# A minibinder against an isochorismatase family protein

The starting design is a 90-residue minibinder that lays one strand and one helix against its target, an isochorismatase family protein from Burkholderiaceae. All structures and outcomes described here are computed predictions, and none has been tested by experiment.

Target sequence, possibly one domain of the protein: MSVAYYLACIESRQYVWVGALGSNCQAMPEGQAGAISRFALAHRGKPLVVVSDTHPILDDGKEWEASLGE

Starting binder: SNHDGGKLIKEFIINIDVKGDEKAAEKVFLKFIVAIVSGLAKAAKEGISAKDLQKMLEKAFDKILKDNAEILKNATLKVPVDVKITPANS

Backbone model:
């Protein structure tokens, strides 16, 4: 079985996918790693949380798009 | 001790502080994220406690900073982390 993990900012209610973890390893595509870093820096100074795919912010929040850069 | 501490991690709090060369900090911060994801996979697979996971990540973070000191010579990158484990249901 696998579990998806997200990096989320509670204040902005935005999140970014950081990987889907199976029984043996992490899988983080190289391009996604850059998006994760940009998300974290864009929200620096704010608490960020790493959450599993069952966290309510995934229902209430919005996925952050690195290409929009906002 | 908490033998089930690695099953679900709902909060892994990261406070990033970057000054100076942000491009260099961005590259090194990626390595922290890889370490965090790897640690979460290990915690889920092996059931390690939140305290043991935090110690493991702090050690990995220290190594990342040492290994990338040249890249960070004109930057300040701090990534304090606090690992909290909460059951899957709220």
């Amino acid at each position: 079985m696998s579990v998806a993990y997200y990096l989320a900012c509670i204040e902005s209610r935005q999140y970014v996918w950081v990987g889907a973890l199976g029984s043996n390893c992490q899988a983080m595509p190289e391009g996604q790693a850059g998006a994760i870093s940009r998300f974290a820096l864009a929200h620096r100074g704010k608490p960020l949380v790493v959450v599993s795919d069952t966290h309510p912010i995934l229902d209430d929040g919005k996925e952050w798009e690195a290409s929009l850069g906002e | 001790s908490n033998h089930d501490g690695g099953k679900l991690i709902k909060e892994f709090i990261i406070n990033i502080d970057v000054k100076g060369d942000e491009k260099a900090a961005e590259k090194v911060f990626l390595k922290f994220i890889v370490a965090i994801v790897s640690g979460l996979a290990k915690a889920a697979k092996e059931g390690i406690s939140a305290k043991d996971l935090q110690k493991m990540l702090e050690k990995a973070f220290d190594k990342i900073l040492k290994d990338n000191a040249e890249i960070l010579k004109n930057a300040t990158l701090k990534v304090p982390v606090d690992v909290k484990i909460t059951p899957a249901n709220s």

The binder's first strand pairs with a target strand, through backbone hydrogen bonds from Phe12 and Ile14 to target Val50 and Leu48. Its first helix covers the neighbouring surface. At one end, binder Glu22 forms a salt bridge with target Arg44. In the middle, binder Glu26, Phe29 and Leu30 follow the target helix from Ala33 to Leu41, and farther along, binder Val37 and Leu40 meet a patch formed by target Tyr5, Val18, Leu21 and Val50.

Every replacement is in the binder, and each design is compared with its parent, the best design up to that point.

## 1. p.Glu26Gln

Binder Glu26, in the helix, lies against target Ser37 and Leu41. Glutamine keeps its shape and removes its charge.

The design performs about as well as the parent in silico and is not kept. Its placement on the target is too uncertain to show contacts, though the outcome hints that the charge matters little.

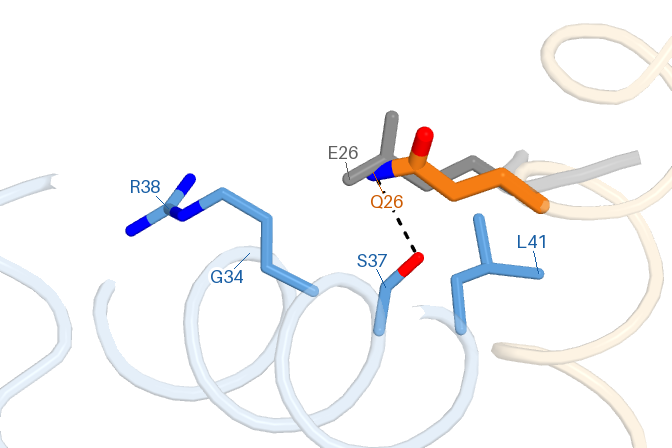
The site of p.Glu26Gln, with the old side chain in gray, the new one in orange, and target Gly34, Ser37, Arg38 and Leu41 in blue. Each close-up shows one of several predicted models, with close polar atoms joined by dashes; only those that persist from model to model count as bonds in the text.

## 2. p.Phe12Ile and p.Leu40Asn

In the binder strand, Phe12 rests on target Val50 and hydrogen-bonds to its backbone. In the helix, Leu40 touches target Tyr5 and Val50.

The pair outperforms the parent in silico, and both replacements carry forward. Ile12 keeps the backbone bond and Asn40 stays against target Tyr5, but neither side chain now packs against target Val50. Binder Leu30 gains target Ile36 and binder Ile33 gains target Leu7, while binder Val37 loses target Val18. Reduced bulk may let the helix settle differently, though the two effects cannot be separated.

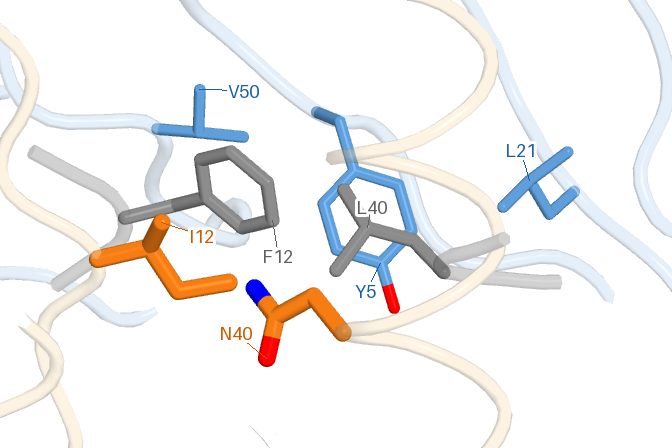
The replacements p.Phe12Ile and p.Leu40Asn beside target Tyr5, Leu21 and Val50.

## 3. p.Glu22Asp and p.Asn89Trp

Aspartate shortens binder Glu22, the salt-bridge partner of target Arg44. Tryptophan enlarges Asn89, a binder loop residue that grazes target Pro56.

This design is a poorer predicted binder, so the parent stands. No reliable arrangement of the complex emerges. A shorter acid may struggle to reach the arginine, but the tryptophan could equally be responsible.

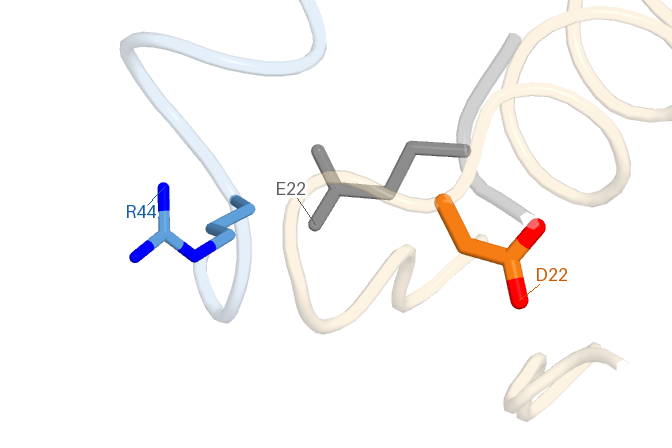
The replacement p.Glu22Asp with target Arg44.

## 4. p.Asn15Thr and p.Phe29Leu

Binder Asn15, in the strand, skims the target loop at Gly45, Lys46 and Pro47. Binder Phe29, in the helix, sits on target Ala40.

The modelled interaction gets stronger, and this design becomes the parent. Thr15 settles against target Gly45 and Leu29 against target Leu41, while binder Ile33 loses target Met28. Threonine generally suits strands and leucine suits helices, so either could help through backbone preference as well as fit.

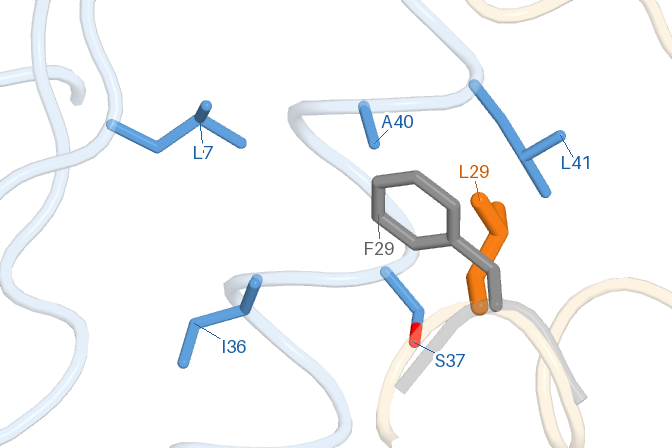
The replacement p.Phe29Leu among target Leu7, Ile36, Ser37, Ala40 and Leu41.

## 5. p.Val34Leu and p.Ser38Ile

Two binder helix positions receive larger nonpolar side chains. Val34 has only glancing contact with target Cys25 and Met28, and Ser38 with target Cys25.

The pair is predicted to be harmless but brings no gain, and the parent stays. Leu34 brushes target Val18, and Ile38 finds no lasting partner. Both seem too peripheral to bury much of their added surface.

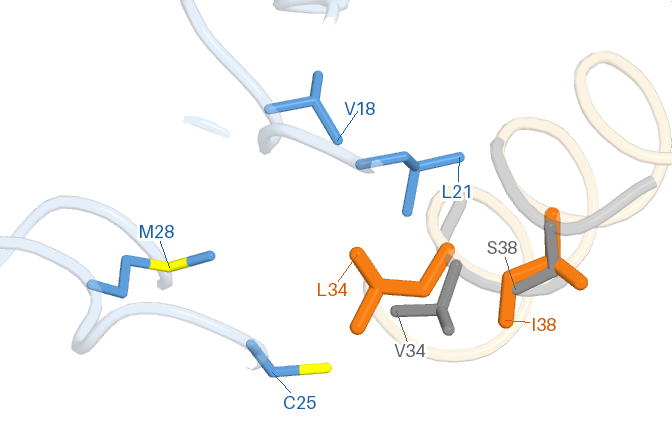
The replacements p.Val34Leu and p.Ser38Ile with target Val18, Leu21, Cys25 and Met28.

## 6. p.Val34Leu and p.Ile36Ala

Leucine again replaces binder Val34, near target Cys25 and Met28. Alanine replaces binder Ile36, a helix residue that presses on target Val50.

The result is a better predicted binder, and both replacements are kept. Leu34 only grazes target Val18, as Ala36 does target Val50. Binder Leu29 gains target Ala40, while binder Val18 loses target Leu41. Comparison with design 5 points toward the alanine, which may give the helix room to seat itself, although neither replacement is tested alone.

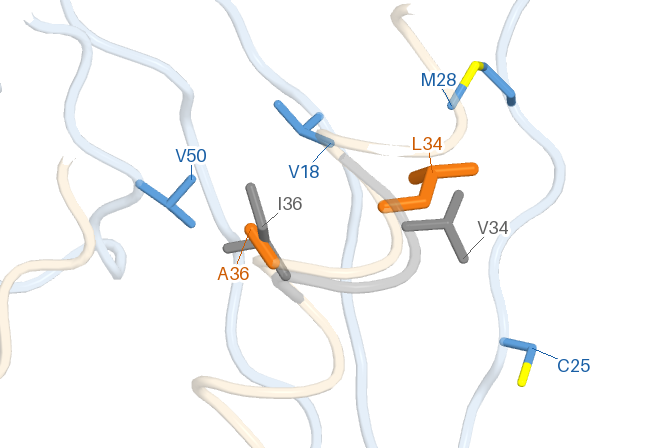
The replacements p.Val34Leu and p.Ile36Ala with target Val18, Cys25, Met28 and Val50.

## 7. p.Ile33Trp and p.Leu34Ile

Binder Ile33 fits among target Leu7, Val18 and Ile36, where the target's helix meets its strands. Its neighbour Leu34 lightly touches target Val18.

The design underperforms in silico and is set aside. Trp33 reaches target Leu7, Ile36 and Ala40, Ile34 meets target Met28, and binder Val18 regains target Leu41. However, binder Ile16 and Leu29 both lose target Ala40, and binder Ile14 stops packing against target Leu48. The large indole probably crowds out these neighbours.

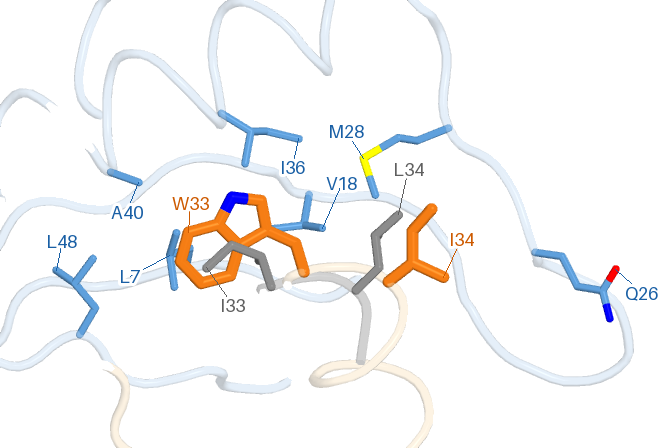
The replacements p.Ile33Trp and p.Leu34Ile amid target residues including Leu7, Val18, Met28, Ile36, Ala40 and Leu48.

## 8. p.Thr15Asn and p.Val37Thr

Binder Thr15, which lies on target Gly45, returns to asparagine. Binder Val37, against target Tyr5, Val18 and Leu21, trades a methyl group for a hydroxyl.

The modelled interaction is essentially unchanged, and neither replacement is kept. Asn15 skims target Lys46 and Pro47, Thr37 keeps the valine's partners, and binder Ile9 picks up target His55. Threonine's valine-like shape probably preserves the fit. The result also hints that Leu29 matters more than Thr15 in design 4.

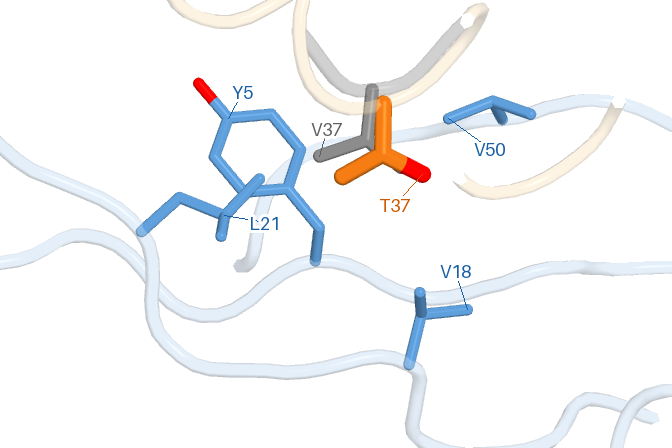
The replacement p.Val37Thr facing target Tyr5, Val18, Leu21 and Val50.

## 9. p.Glu26Asp and p.Val37Ile

Binder Glu26 lies along target Ser37 and Leu41, with its backbone hydrogen-bonded to that serine. Binder Val37 contacts target Tyr5, Val18 and Leu21.

Together the replacements are predicted to be harmful, and both are dropped. Asp26 exchanges packing against target Ser37 for another hydrogen bond to it, and Ile37 adds target Val50. Meanwhile, binder Ile16 and Leu29 lose target Ala40, and binder Ala41 loses target Tyr5. Either replacement may shift the helix, gaining local contacts at the expense of the wider fit.

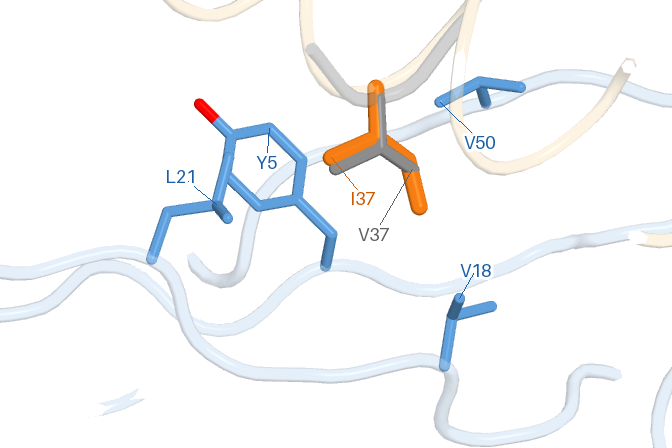
The replacement p.Val37Ile facing target Tyr5, Val18, Leu21 and Val50.

## 10. p.Leu34Thr and p.Val37Thr

Threonine replaces both binder Leu34, which brushes target Val18, and binder Val37, which rests on target Tyr5, Val18 and Leu21.

In silico the design is level with the parent, which remains in place. Thr34 has no persistent target contact, and Thr37 keeps target Tyr5 and Leu21 but loses target Val18. Both positions appear to tolerate a small polar group.

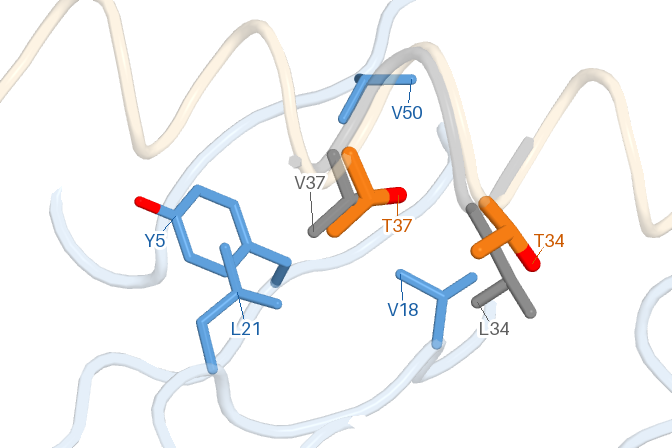
The replacements p.Leu34Thr and p.Val37Thr with target Tyr5, Val18, Leu21 and Val50.

## 11. p.Glu26Val and p.Leu30Phe

Both binder positions face the target helix, with Glu26 against target Ser37 and Leu41, and Leu30 against target Ala33 and Ile36.

Predicted binding hardly moves, so the parent is retained. Val26 preserves the glutamate's contacts, including the backbone hydrogen bond, and Phe30 extends to target Met28. Binder Ile16 loses target Arg44. As in design 1, position 26 seems not to need a charge.

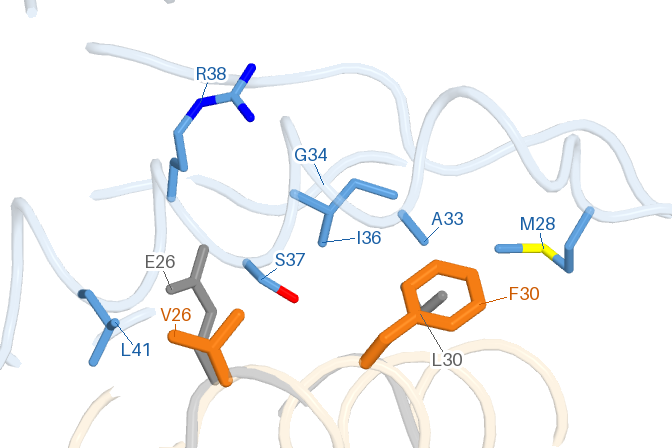
The replacements p.Glu26Val and p.Leu30Phe along target residues including Met28, Ala33, Ile36, Ser37 and Leu41.

## 12. p.Ile14Pro and p.Ser38Ile

Binder Ile14 meets target Leu48 through both backbone hydrogen bonding and side-chain packing. Binder Ser38 just reaches target Leu21.

The modelled interaction gets far weaker, and the design is discarded. Its position on the target cannot be assigned with confidence. Proline is the likely cause, since it lacks the amide hydrogen used in strand pairing, whereas Ile38 is tolerated in design 5.

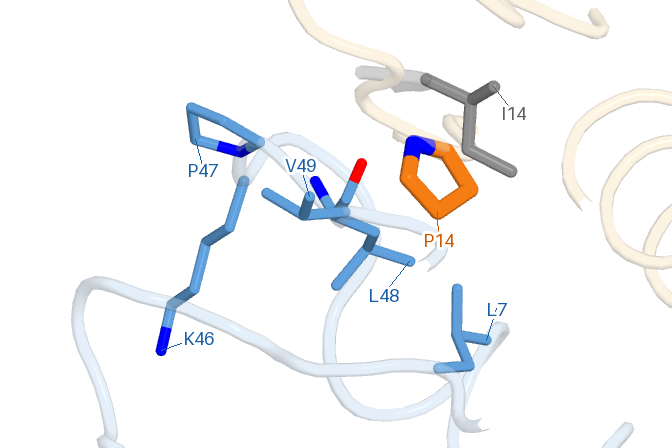
The replacement p.Ile14Pro laid onto the parent's pose, with target Leu7, Lys46, Pro47, Leu48 and Val49.

## 13. p.Ile14Leu and p.Leu29His

Binder Ile14, paired with and packed against target Leu48, becomes its isomer leucine. Binder Leu29, which covers target Ala40 and Leu41, becomes histidine.

This is a much poorer predicted binder and is not carried forward. Leu14 keeps the backbone bond but loses the packing, and His29 only skims target Ser37 and Ala40. Binder Ile16 loses target Ala40 and Arg44, although binder Glu11 gains target His55. A polar ring probably suits this nonpolar patch badly, and the altered branching at position 14 may add to the cost.

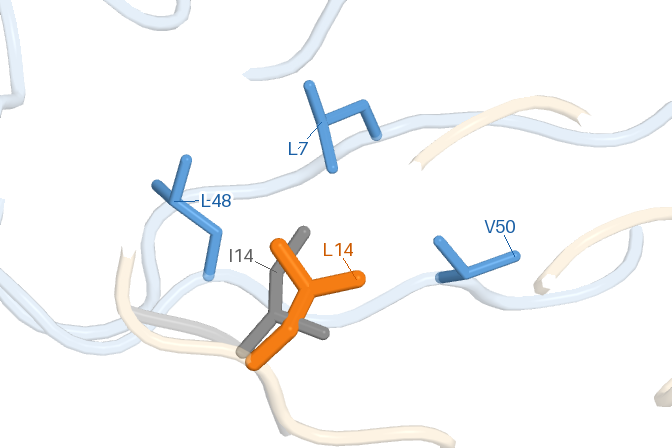
The replacement p.Ile14Leu beside target Leu7, Leu48 and Val50.

## 14. p.Lys10Ile

Binder Lys10 lies early in the strand and has no consistent contact with the target.

This single replacement is predicted to be helpful and joins the parent. Ile10 itself only grazes target Val50 and Val51. Elsewhere, binder Glu11, Ile12 and Glu22 gain packing against target His55, Val50 and Arg44 respectively, while binder Ile13 loses target Pro47. The benefit therefore looks indirect, perhaps because a β-branched residue steadies the pairing strand.

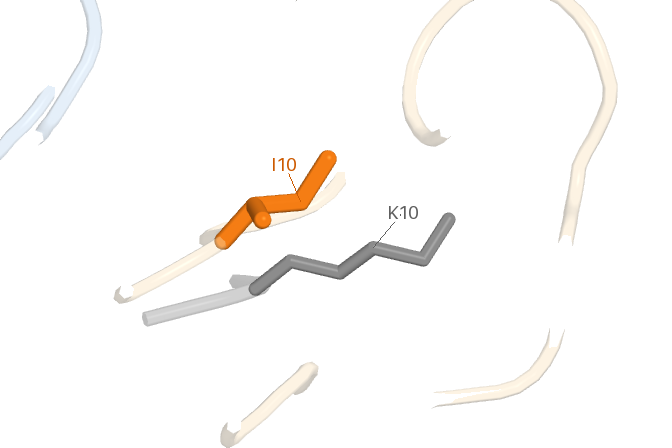
The replacement p.Lys10Ile, with no target residue near enough to be drawn.

## 15. p.Ile12Phe and p.Leu29Gln

Binder Ile12, which pairs with and rests on target Val50, reverts to phenylalanine. Glutamine replaces binder Leu29 over target Ala40 and Leu41.

The design underperforms by a wide margin in silico, and the parent stands. Phe12 keeps only the backbone bond. Gln29 touches target Ser37 and Leu41 and hydrogen-bonds to the serine's backbone, but leaves target Ala40. Binder Ile9 and Ile13 gain contacts, while binder Ile16 loses target Arg44 and binder Glu22 loses target Leu41. Read with design 13, this suggests that polarity at position 29 is costly, though neither design isolates it.

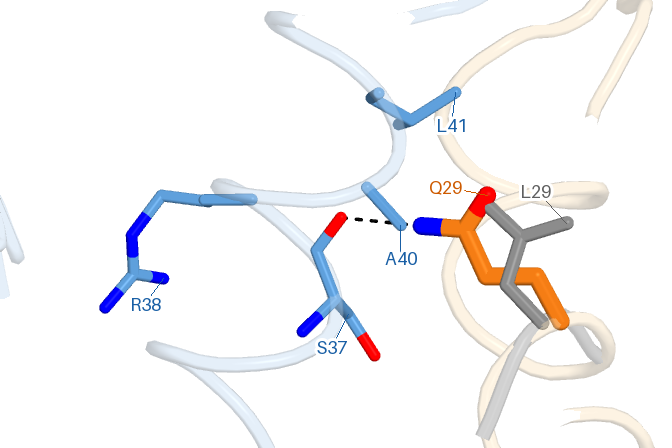
The replacement p.Leu29Gln against target Ser37, Arg38, Ala40 and Leu41.

## 16. p.Glu11Leu and p.Leu30Ile

In the binder strand, Glu11 lies against target Val49 and His55 and hydrogen-bonds to the histidine. In the helix, Leu30 contacts target Ala33 and Ile36.

The modelled interaction gets weaker, so neither replacement is kept. Leu11 retains only target Val49, and binder Ile12 loses its packing against target Val50. Ile30 keeps the leucine's partners, and its backbone, like that of binder Glu26, gains a hydrogen bond to target Ser37. Loss of the histidine contact is a plausible cause, but so is isoleucine's lower preference for helices.

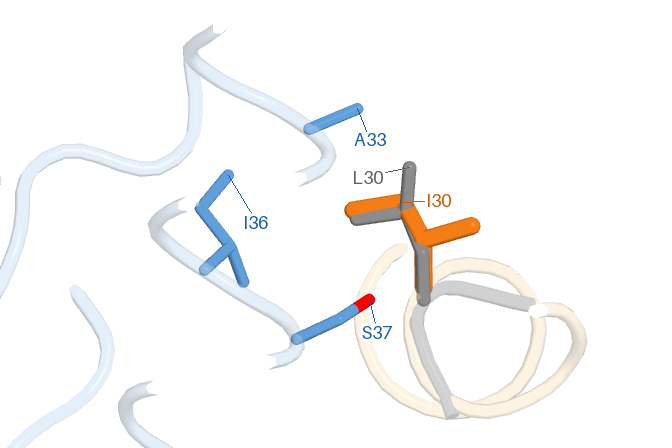
The replacement p.Leu30Ile beside target Ala33, Ile36 and Ser37.

## What the target wants from a binder

Design 14 is the best of the series, a far better predicted binder than the start, with a confidently modelled interface. It carries p.Lys10Ile, p.Phe12Ile, p.Asn15Thr, p.Phe29Leu, p.Val34Leu, p.Ile36Ala and p.Leu40Asn.

Final binder: SNHDGGKLIIEIIITIDVKGDEKAAEKVLLKFILAAVSGNAKAAKEGISAKDLQKMLEKAFDKILKDNAEILKNATLKVPVDVKITPANS

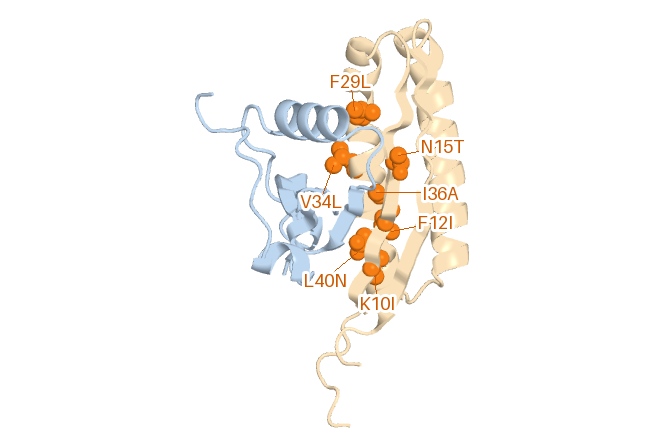
The whole final complex, with the target in pale blue, the binder in pale orange, and side chains that differ from the start as orange spheres.

The predictions favor a binder strand rich in β-branched residues, with Ile12, Ile14 and Ile16 bonding backbone to backbone with target Val50, Leu48 and Gly45, and Ile10 apparently supporting them. Polar contacts flank this pairing: binder Glu11 with target His55, binder Glu22 with target Arg44, and binder Asn40 with the backbone of target Val50.

On the binder helix, they favor nonpolar side chains of moderate size: Leu29 over target Ala40 and Leu41, Leu30 over target Ala33 and Ile36, and Ile33 among target Leu7, Val18 and Ile36. Smaller residues suit the positions facing the target strands, with alanine at 36 and valine or threonine at 37. Binder positions 26, 34 and 38 are more permissive.

The predictions argue against proline in the pairing strand, polar residues at binder position 29, added bulk at 33 or 37, and giving up the glutamates at 11 and 22. Each of these cautions is inferred from paired replacements.